Antibody variants against UPF0235 protein FGU64_12710

The surface this antibody covers on UPF0235 protein FGU64_12710 centres on a helix near the target's C-terminus. The helix presents a histidine and an arginine among small and aliphatic residues, with a largely nonpolar stretch of the N-terminus alongside. Nothing here is measured: every structure and outcome is a computed prediction.

Target sequence: MSGPVRPRDDGIDVFVRLTPKSSIDALEGVAEAADGSTHLKARVRAVPEKGAANAALEKLLAKVLGVPLSTVNVVAGGTSRLKTIRITGDAATLAHAVGRLTLG

Starting antibody variable domains: VH: QVQLVQSGAEVKKPGSSVKVSCKASGYSITNSLMSWVRQAPGQGLEYLGYIILLIGFINYNDKFKGRVTITADKSTSTAYMELSSLRSEDTAVYYCARLQIMIPSLGSDVWGQGTMVTVSS VL: DVVMTQSPLSLPVTLGQPASISCRSSQSLVNQQGINFLYWFQQRPGQSPRRLIYKASNRDSGVPDRFSGSGSGTDFTLKISRVEAEDVGVYYCMQGGQASLTFGQGTKLEIK

Predicted complex (target, then binder):
Amino acid sequence: MSGPVRPRDDGIDVFVRLTPKSSIDALEGVAEAADGSTHLKARVRAVPEKGAANAALEKLLAKVLGVPLSTVNVVAGGTSRLKTIRITGDAATLAHAVGRLTLG
Amino acid sequence: QVQLVQSGAEVKKPGSSVKVSCKASGYSITNSLMSWVRQAPGQGLEYLGYIILLIGFINYNDKFKGRVTITADKSTSTAYMELSSLRSEDTAVYYCARLQIMIPSLGSDVWGQGTMVTVSS
Amino acid sequence: DVVMTQSPLSLPVTLGQPASISCRSSQSLVNQQGINFLYWFQQRPGQSPRRLIYKASNRDSGVPDRFSGSGSGTDFTLKISRVEAEDVGVYYCMQGGQASLTFGQGTKLEIK
Repeated sequence: MSGPVRPRDDGIDVFVRLTPKSSIDALEGVAEAADGSTHLKARVRAVPEKGAANAALEKLLAKVLGVPLSTVNVVAGGTSRLKTIRITGDAATLAHAVGRLTLG
Repeated sequence: QVQLVQSGAEVKKPGSSVKVSCKASGYSITNSLMSWVRQAPGQGLEYLGYIILLIGFINYNDKFKGRVTITADKSTSTAYMELSSLRSEDTAVYYCARLQIMIPSLGSDVWGQGTMVTVSS
Repeated sequence: DVVMTQSPLSLPVTLGQPASISCRSSQSLVNQQGINFLYWFQQRPGQSPRRLIYKASNRDSGVPDRFSGSGSGTDFTLKISRVEAEDVGVYYCMQGGQASLTFGQGTKLEIK
């Protein structure tokens, strides 16, 4: 079963379904897609235009994980709501931090 | 109501393996961090590893990396810890624990009753 | 690995008197949001451990208010305001800031 986090040599990839133009910026837990795969849910206030929603998601993740913004990049799903976010750093530390957020 | 029940005590020879089970009831093992901790007679607590089934992540204590394998079976709500290449210094009580190291609103931690593993020739 | 060092390792206390246990980590356990990933556990004789304090200063449900935790960064303290007979056991600090969780050596609390 594939989870919302994929380890890499230089960090992790996180799979997120983003709802833009929302009343809040927040992570909302883990959800299952129709194909059985799982992802994180997130909302941002930013509109889905000119990368504003992607940038807001990067800022949200950097803030909640306590990592530098420069280490957090949307690398796939640019105009799609289902995003792949690459976070550079120690993979075990980053995965642990995501676990702390999703379990709580 | 929430509990972790572990498999029974084992006596093993050096060089063999042991697999301890930990069955959860009253909650979903998918939504928690399940850790394995051991305690040698008269000694302190020692972390072995944990699994977070929800995000598909496993961490092992580097001291035991390569000898410890942690798995879980969602359908039976059971976690497993296997320790291979057993040595006499692996004699200990092995605990599984649901550690809520994040938010207390999901409840407090839960510990299994412990499984004594004795390694002797 | 983050090394957790407890002091004292043996703590005889007169019933009804306060007790204090120190825990020092080799690395800071506080994040950018001010959260300290430090936890205190109690193990009574013959029992599995149980958590008393999470995130340095928060008591678990059902833990008496005579137990309190304090500290930040690398230095943490568990205090018992008035020791009772049921408090006999071994107390461990643990860090949860790094993936490989680590415990202190334990502090054995006894009534003298």

The binder's heavy and light chains are marked H: and L:, and target residues have no prefix. Numbering is sequential along each chain and follows no antibody scheme. Each set of replacements is made on the working design, the best one so far.

What is the effect on affinity of changing H: serine 32 to methionine and L: alanine 99 to valine?

Prediction: Affinity decreases sharply, and the start remains the working design. H:Ser32 only grazes Leu103, while L:Ala99 sits against Ala92 and His96. The variant has no reliable pose, so crowding by either larger side chain is only a guess.

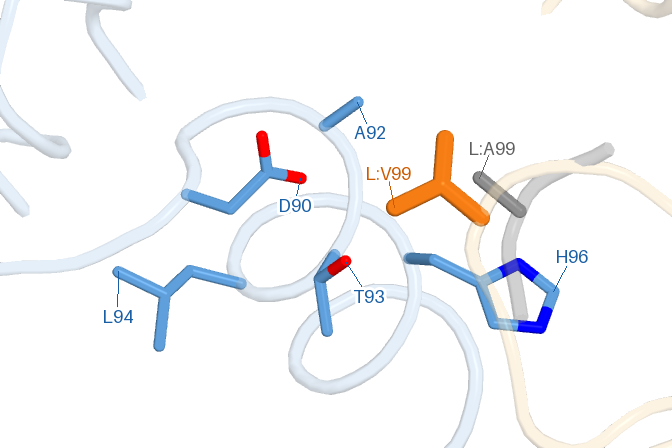
L: alanine 99 to valine, laid onto the earlier pose, with the old side chain gray, the new one orange and target residues including Ala92 and His96 blue. Throughout, dashed lines are the polar contacts of just the one model drawn; the text goes by what most predictions agree on, which may be fewer bonds.

How does a design with H: leucine 54 to threonine and L: glycine 96 to lysine fare?

Prediction: It fares far worse and is dropped. Originally H:Leu54 rests on Val30, and the L:Gly96 backbone hydrogen-bonds to His96 and Arg100. The new complex is uncertain. Lost nonpolar surface or a positive charge near Arg100 could be responsible.

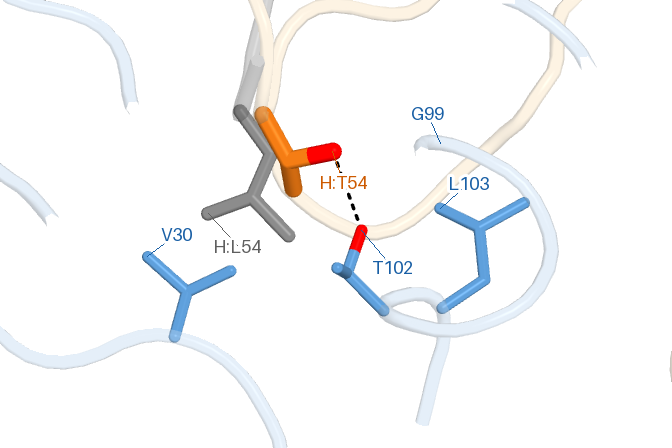
H: leucine 54 to threonine, near Val30, Thr102 and Leu103.

If we change H: isoleucine 52 to valine and L: phenylalanine 37 to aspartate, does binding go down?

Prediction: Yes, it drops, so neither replacement stays. H:Ile52 meets Leu103 and L:Phe37 lies against Arg100, but the variant cannot be placed with confidence. An aspartate near an arginine sounds attractive, yet it may be a poor trade for a ring that covers the arginine's side chain.

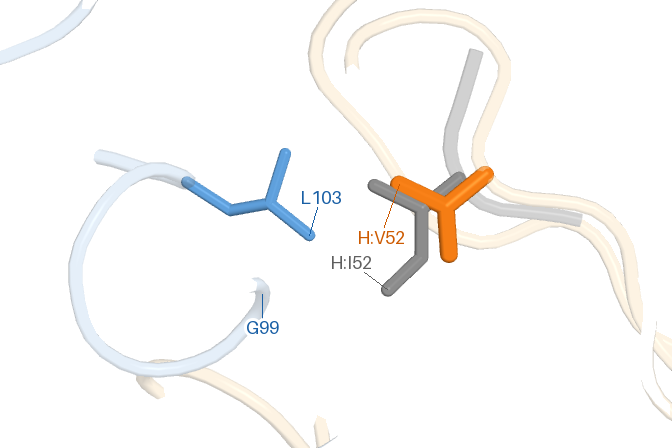
H: isoleucine 52 to valine, near Gly99 and Leu103.

Is L: glutamine 33 to methionine an upgrade over the working design?

Prediction: No, it is a downgrade. In CDR-L1, the light chain's first binding loop, L:Gln33 hydrogen-bonds to the backbone of Lys63. Methionine's side chain cannot donate that bond, a likely explanation, though there is no dependable pose to check. The glutamine stays.

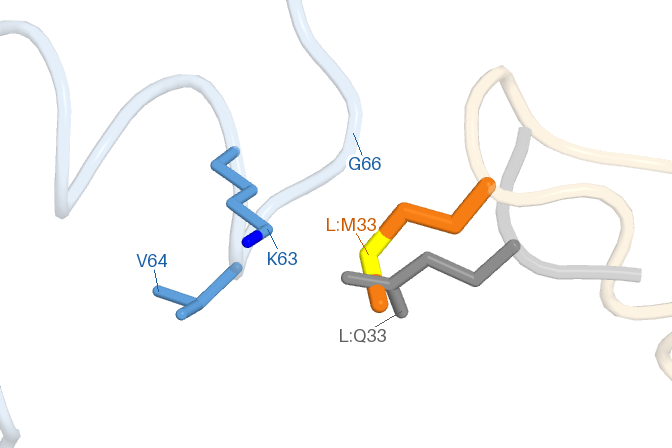
L: glutamine 33 to methionine, near Lys63, Val64 and Gly66.

What happens to target engagement with H: leucine 33 to phenylalanine and L: glycine 96 to tyrosine?

Prediction: Probably no change, and the working design stands. Where H:Leu33 brushes Leu103, phenylalanine packs against Gly99, Arg100 and Leu103. L:Tyr96 keeps the backbone hydrogen bond to His96 but loses the one to Arg100, so gain and loss may cancel.

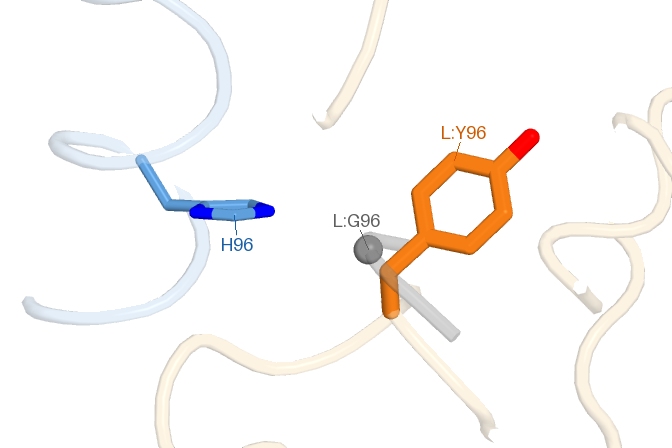
L: glycine 96 to tyrosine, beside His96.

Suppose we change H: serine 32 to methionine and H: leucine 54 to histidine. Would that help binding?

Prediction: No, it hurts, and both are discarded. The original residues skim Leu103 and contact Val30, respectively, and no convincing pose emerges for their replacements. Histidine may be too polar for the Val30 patch, but H:Met32 could also be at fault.

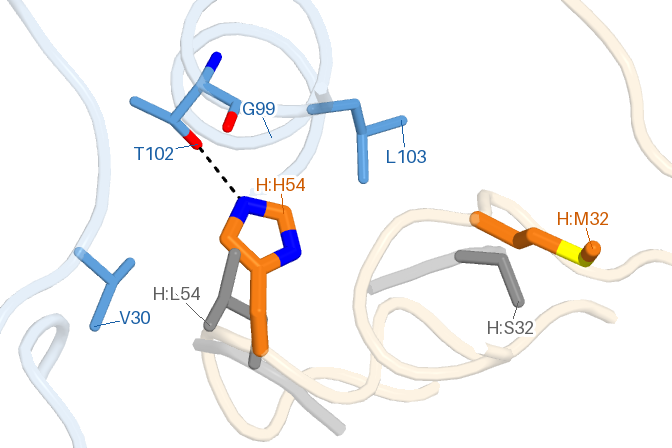
H: leucine 54 to histidine and H: serine 32 to methionine, with Val30 and Leu103.

How does H: methionine 102 to glycine affect affinity?

Prediction: Affinity increases, and this becomes the working design. The methionine in CDR-H3 lies on Gly99 and Arg100, whereas glycine scarcely reaches Arg100 and Leu103. H:Leu33 now packs against Leu103, although L:Gly96 loses its backbone bond to Arg100. Less bulk or more flexibility may let the loop settle more comfortably.

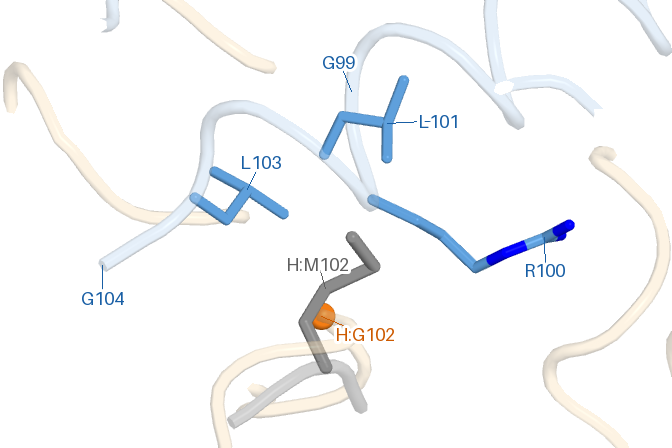
H: methionine 102 to glycine, near Gly99, Arg100 and Leu103.

How does the binder fare with H: isoleucine 55 to glutamine and L: alanine 99 to tyrosine?

Prediction: It fares much worse, so neither is kept. H:Ile55 covers Pro4 and Val5, and L:Ala99 fits against Ala92 and His96. With no trustworthy pose for the variant, a polar group on the first patch and bulk on the second are both suspects.

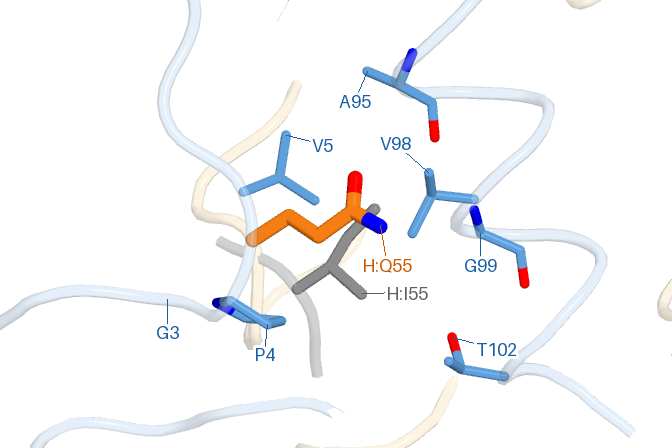
H: isoleucine 55 to glutamine, near Pro4, Val5 and Val98.

If we introduce H: isoleucine 101 to valine, does binding go down?

Prediction: No, it holds steady, and the isoleucine stays. Either side chain makes only glancing contact with His96 and Arg100, so trimming a carbon here seems to cost little.

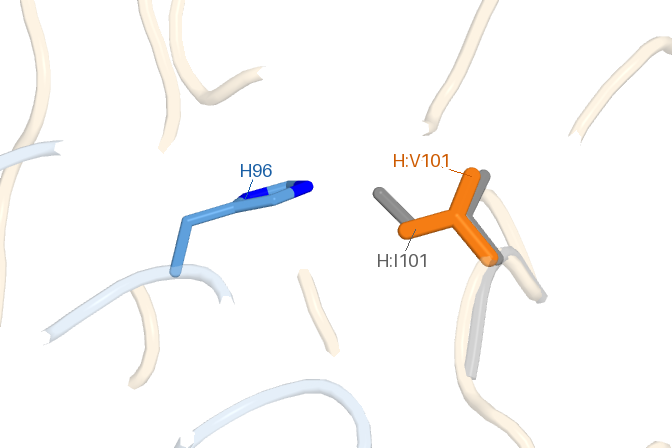
H: isoleucine 101 to valine, beside His96.

Is H: leucine 33 to glycine, together with L: glycine 97 to phenylalanine, an upgrade?

Prediction: No, it is a downgrade and is set aside. H:Gly33 gives up the leucine's packing on Leu103, while L:Phe97 preserves the backbone hydrogen bond to Arg100. The pose also shifts, perhaps because removing the leucine leaves a gap.

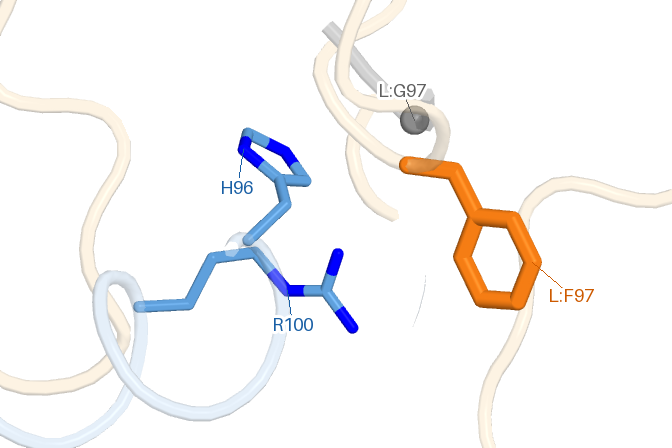
L: glycine 97 to phenylalanine, with His96 and Arg100.

What does L: phenylalanine 37 to tyrosine mean for target engagement?

Prediction: Probably weaker engagement, so phenylalanine remains. Both rings lie against Arg100 and differ only by a hydroxyl group. The contacts do not explain the decline.

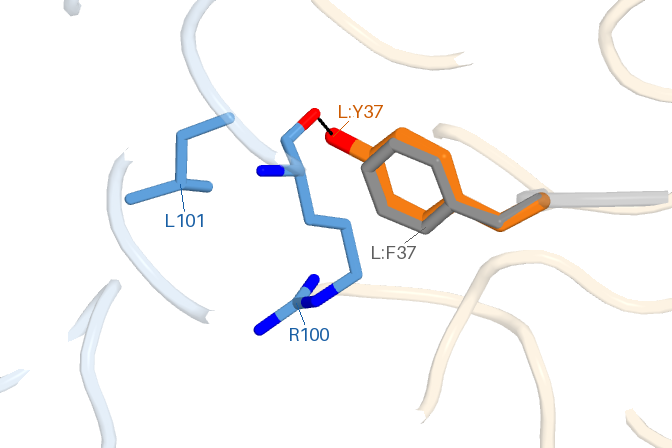
L: phenylalanine 37 to tyrosine, near Arg100 and Leu101, with the old binder laid onto the new pose.

Suppose we change H: isoleucine 52 to phenylalanine and L: alanine 99 to histidine. Would that be an upgrade?

Prediction: No, a downgrade, and neither carries forward. H:Phe52 reaches Gly99 as well as Leu103. L:His99 retains Ala92 and His96 while adding packing and a hydrogen bond to Thr93, and H:Pro104 picks up Gly104. These extra contacts do not account for the result, though fitting larger side chains may introduce strain.

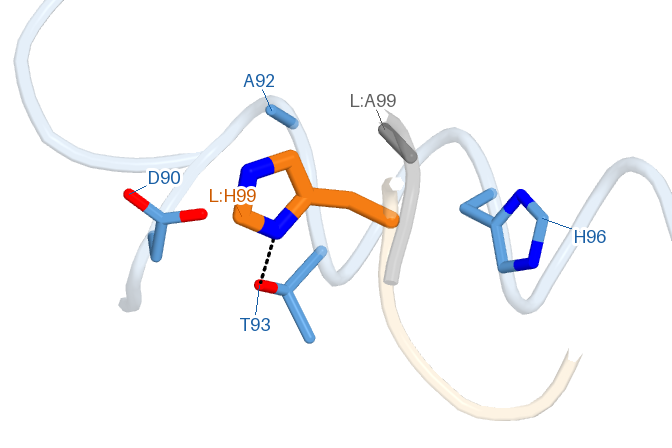
L: alanine 99 to histidine, near Ala92, Thr93 and His96.

How does affinity respond to H: leucine 106 to lysine and L: glycine 97 to phenylalanine?

Prediction: Affinity increases, and both join the working design. L:Phe97 keeps the backbone bond to Arg100 and now also packs against it. H:Lys106 lacks the leucine's contact with Gly104, and H:Leu33 eases off Leu103. Aromatic rings suit arginine's flat, charged end, but the same phenylalanine appears in the poorer design with H:Gly33, so it cannot take sole credit.

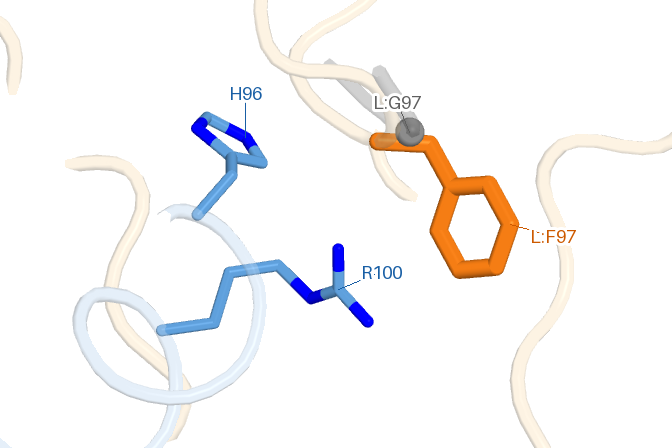
L: glycine 97 to phenylalanine, beside His96 and Arg100.

How does a design with H: proline 104 to asparagine and L: phenylalanine 97 to tyrosine compare?

Prediction: It fares better and becomes the working design. L:Tyr97 maintains the packing and backbone bond to Arg100. H:Pro104 skims Arg100, Leu103 and Gly104, whereas asparagine skims only Leu103, and H:Leu54 gains packing on Leu103. Removing proline's rigidity may help, but the replacements' effects cannot be separated.

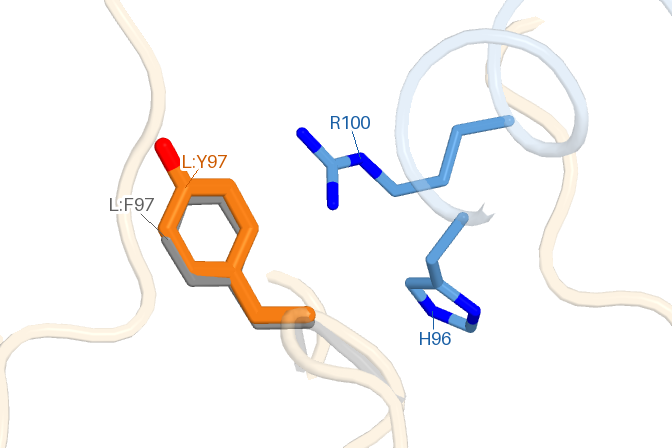
L: phenylalanine 97 to tyrosine, beside His96 and Arg100.

If we change H: isoleucine 103 to arginine, does binding go down?

Prediction: Yes, it drops, and the isoleucine is retained. Arginine keeps the backbone-to-backbone bond with Arg100 and the contact with Leu101, but stops packing against Arg100, possibly because like charges repel. H:Asn104 and H:Ser105 gain contacts with Gly104. Meanwhile, in CDR-H2, H:Leu54 loses Leu103, H:Phe57 loses Pro7, and H:Ile55 loses a backbone bond with Val5.

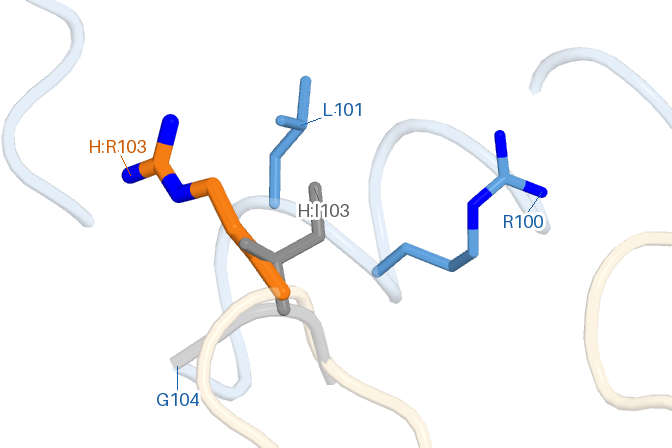
H: isoleucine 103 to arginine, near Arg100, Leu101 and Gly104.

Is L: tyrosine 97 to threonine, paired with L: alanine 99 to threonine, an upgrade?

Prediction: No, it is a large downgrade, and the working design is unchanged. These CDR-L3 residues contact Arg100, Ala92 and His96 beforehand, and afterwards the binder's placement is unclear. Losing the ring and adding a branched side chain against the helix could each contribute.

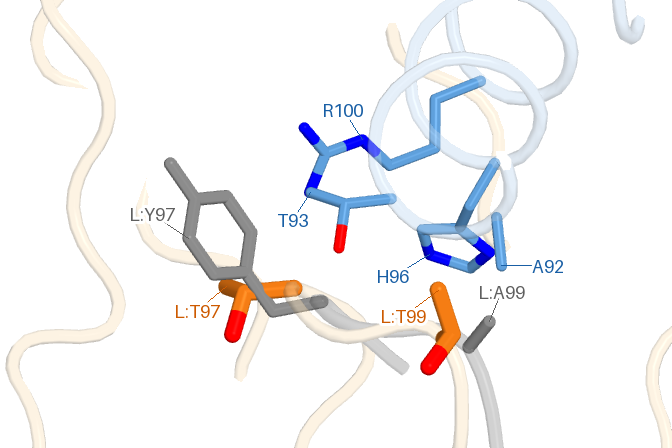
L: alanine 99 to threonine and L: tyrosine 97 to threonine, with Ala92, His96 and Arg100.

What follows for engagement from H: isoleucine 101 to aspartate and H: isoleucine 103 to histidine?

Prediction: Probably much weaker engagement, so both isoleucines stay. H:Asp101 packs against Arg100, as the isoleucine does in the working design, with no salt bridge evident. H:His103 holds Leu101 and the backbone bond with Arg100 but loses packing on the latter. Contacts appear at Gly99 and Gly66, while H:Ile51 leaves Met1 and both H:Ile52 and H:Leu54 leave Leu103. The polar replacements may unsettle a largely hydrophobic fit.

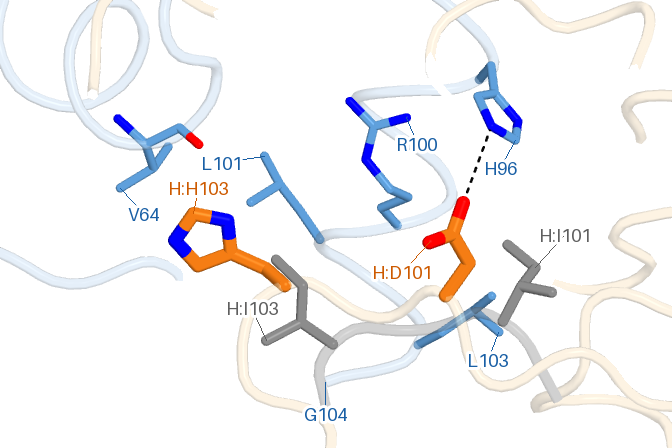
H: isoleucine 103 to histidine and H: isoleucine 101 to aspartate, with His96, Arg100 and Leu101.

Suppose we change H: asparagine 31 to serine and H: phenylalanine 57 to isoleucine. Would binding improve?

Prediction: No, it weakens, and neither is adopted. H:Ser31, like the asparagine, hardly meets Leu103 and Gly104. H:Phe57 spans Pro7, Ala92 and Ala95, whereas isoleucine reaches Val5 and Ala95. H:Leu54 also loses packing on Thr102 and Leu103, as does H:Ile55 on Val5, suggesting that the broad ring may help seat CDR-H2.

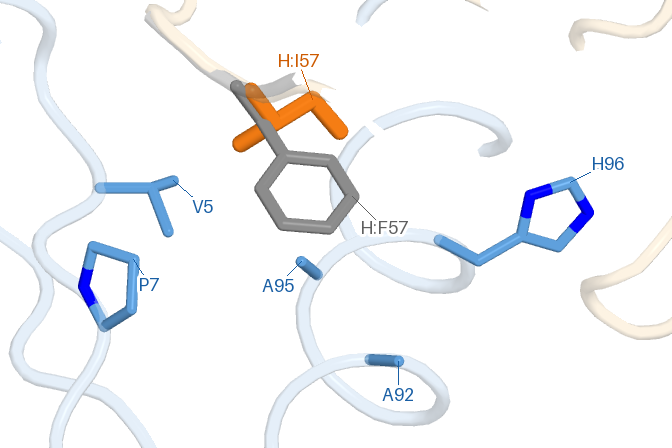
H: phenylalanine 57 to isoleucine, near Val5, Pro7, Ala92 and Ala95.

The best design overall carries H: methionine 102 to glycine, H: proline 104 to asparagine, H: leucine 106 to lysine and L: glycine 97 to tyrosine. It is predicted to be far better than the start, and its interface is modelled with confidence.

Final sequence: VH: QVQLVQSGAEVKKPGSSVKVSCKASGYSITNSLMSWVRQAPGQGLEYLGYIILLIGFINYNDKFKGRVTITADKSTSTAYMELSSLRSEDTAVYYCARLQIGINSKGSDVWGQGTMVTVSS VL: DVVMTQSPLSLPVTLGQPASISCRSSQSLVNQQGINFLYWFQQRPGQSPRRLIYKASNRDSGVPDRFSGSGSGTDFTLKISRVEAEDVGVYYCMQGYQASLTFGQGTKLEIK

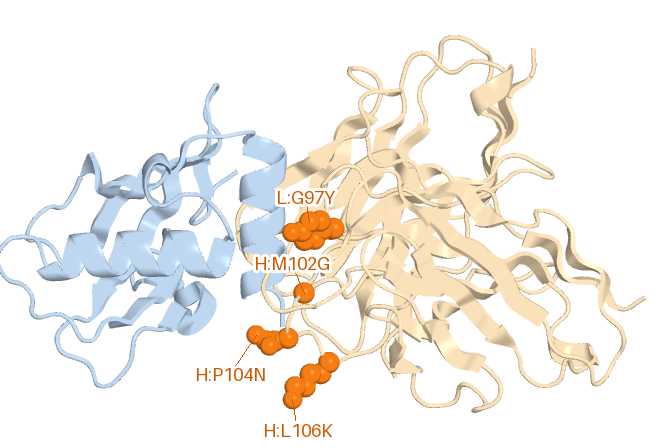
The whole final complex, with the target pale blue, the binder pale orange and side chains that differ from the start as orange spheres.

Along the target's helix, the predictions favor surrounding Arg100 with aromatic and aliphatic side chains: L:Phe37, L:Tyr97, H:Ile101 and H:Ile103, with backbone hydrogen bonds from L:Tyr97 and H:Ile103. His96 takes hydrogen bonds from H:Tyr50 and the L:Gly96 backbone, beside a small L:Ala99. On the neighbouring surface, they favor a hydrophobic CDR-H2, with H:Ile52 and H:Leu54 on Leu103, H:Ile55 on Pro4 and Val5, and H:Phe57 bridging Pro7 and the helix. Glycine is preferred to methionine at H:102.

The predictions argue against arginine at H:103, tyrosine at L:37 and methionine at L:33. Less firmly, because the evidence comes from paired replacements, they discourage enlarging L:Ala99 or putting polar side chains in place of the hydrophobic ones that meet Arg100, Val30 and the target's N-terminal stretch.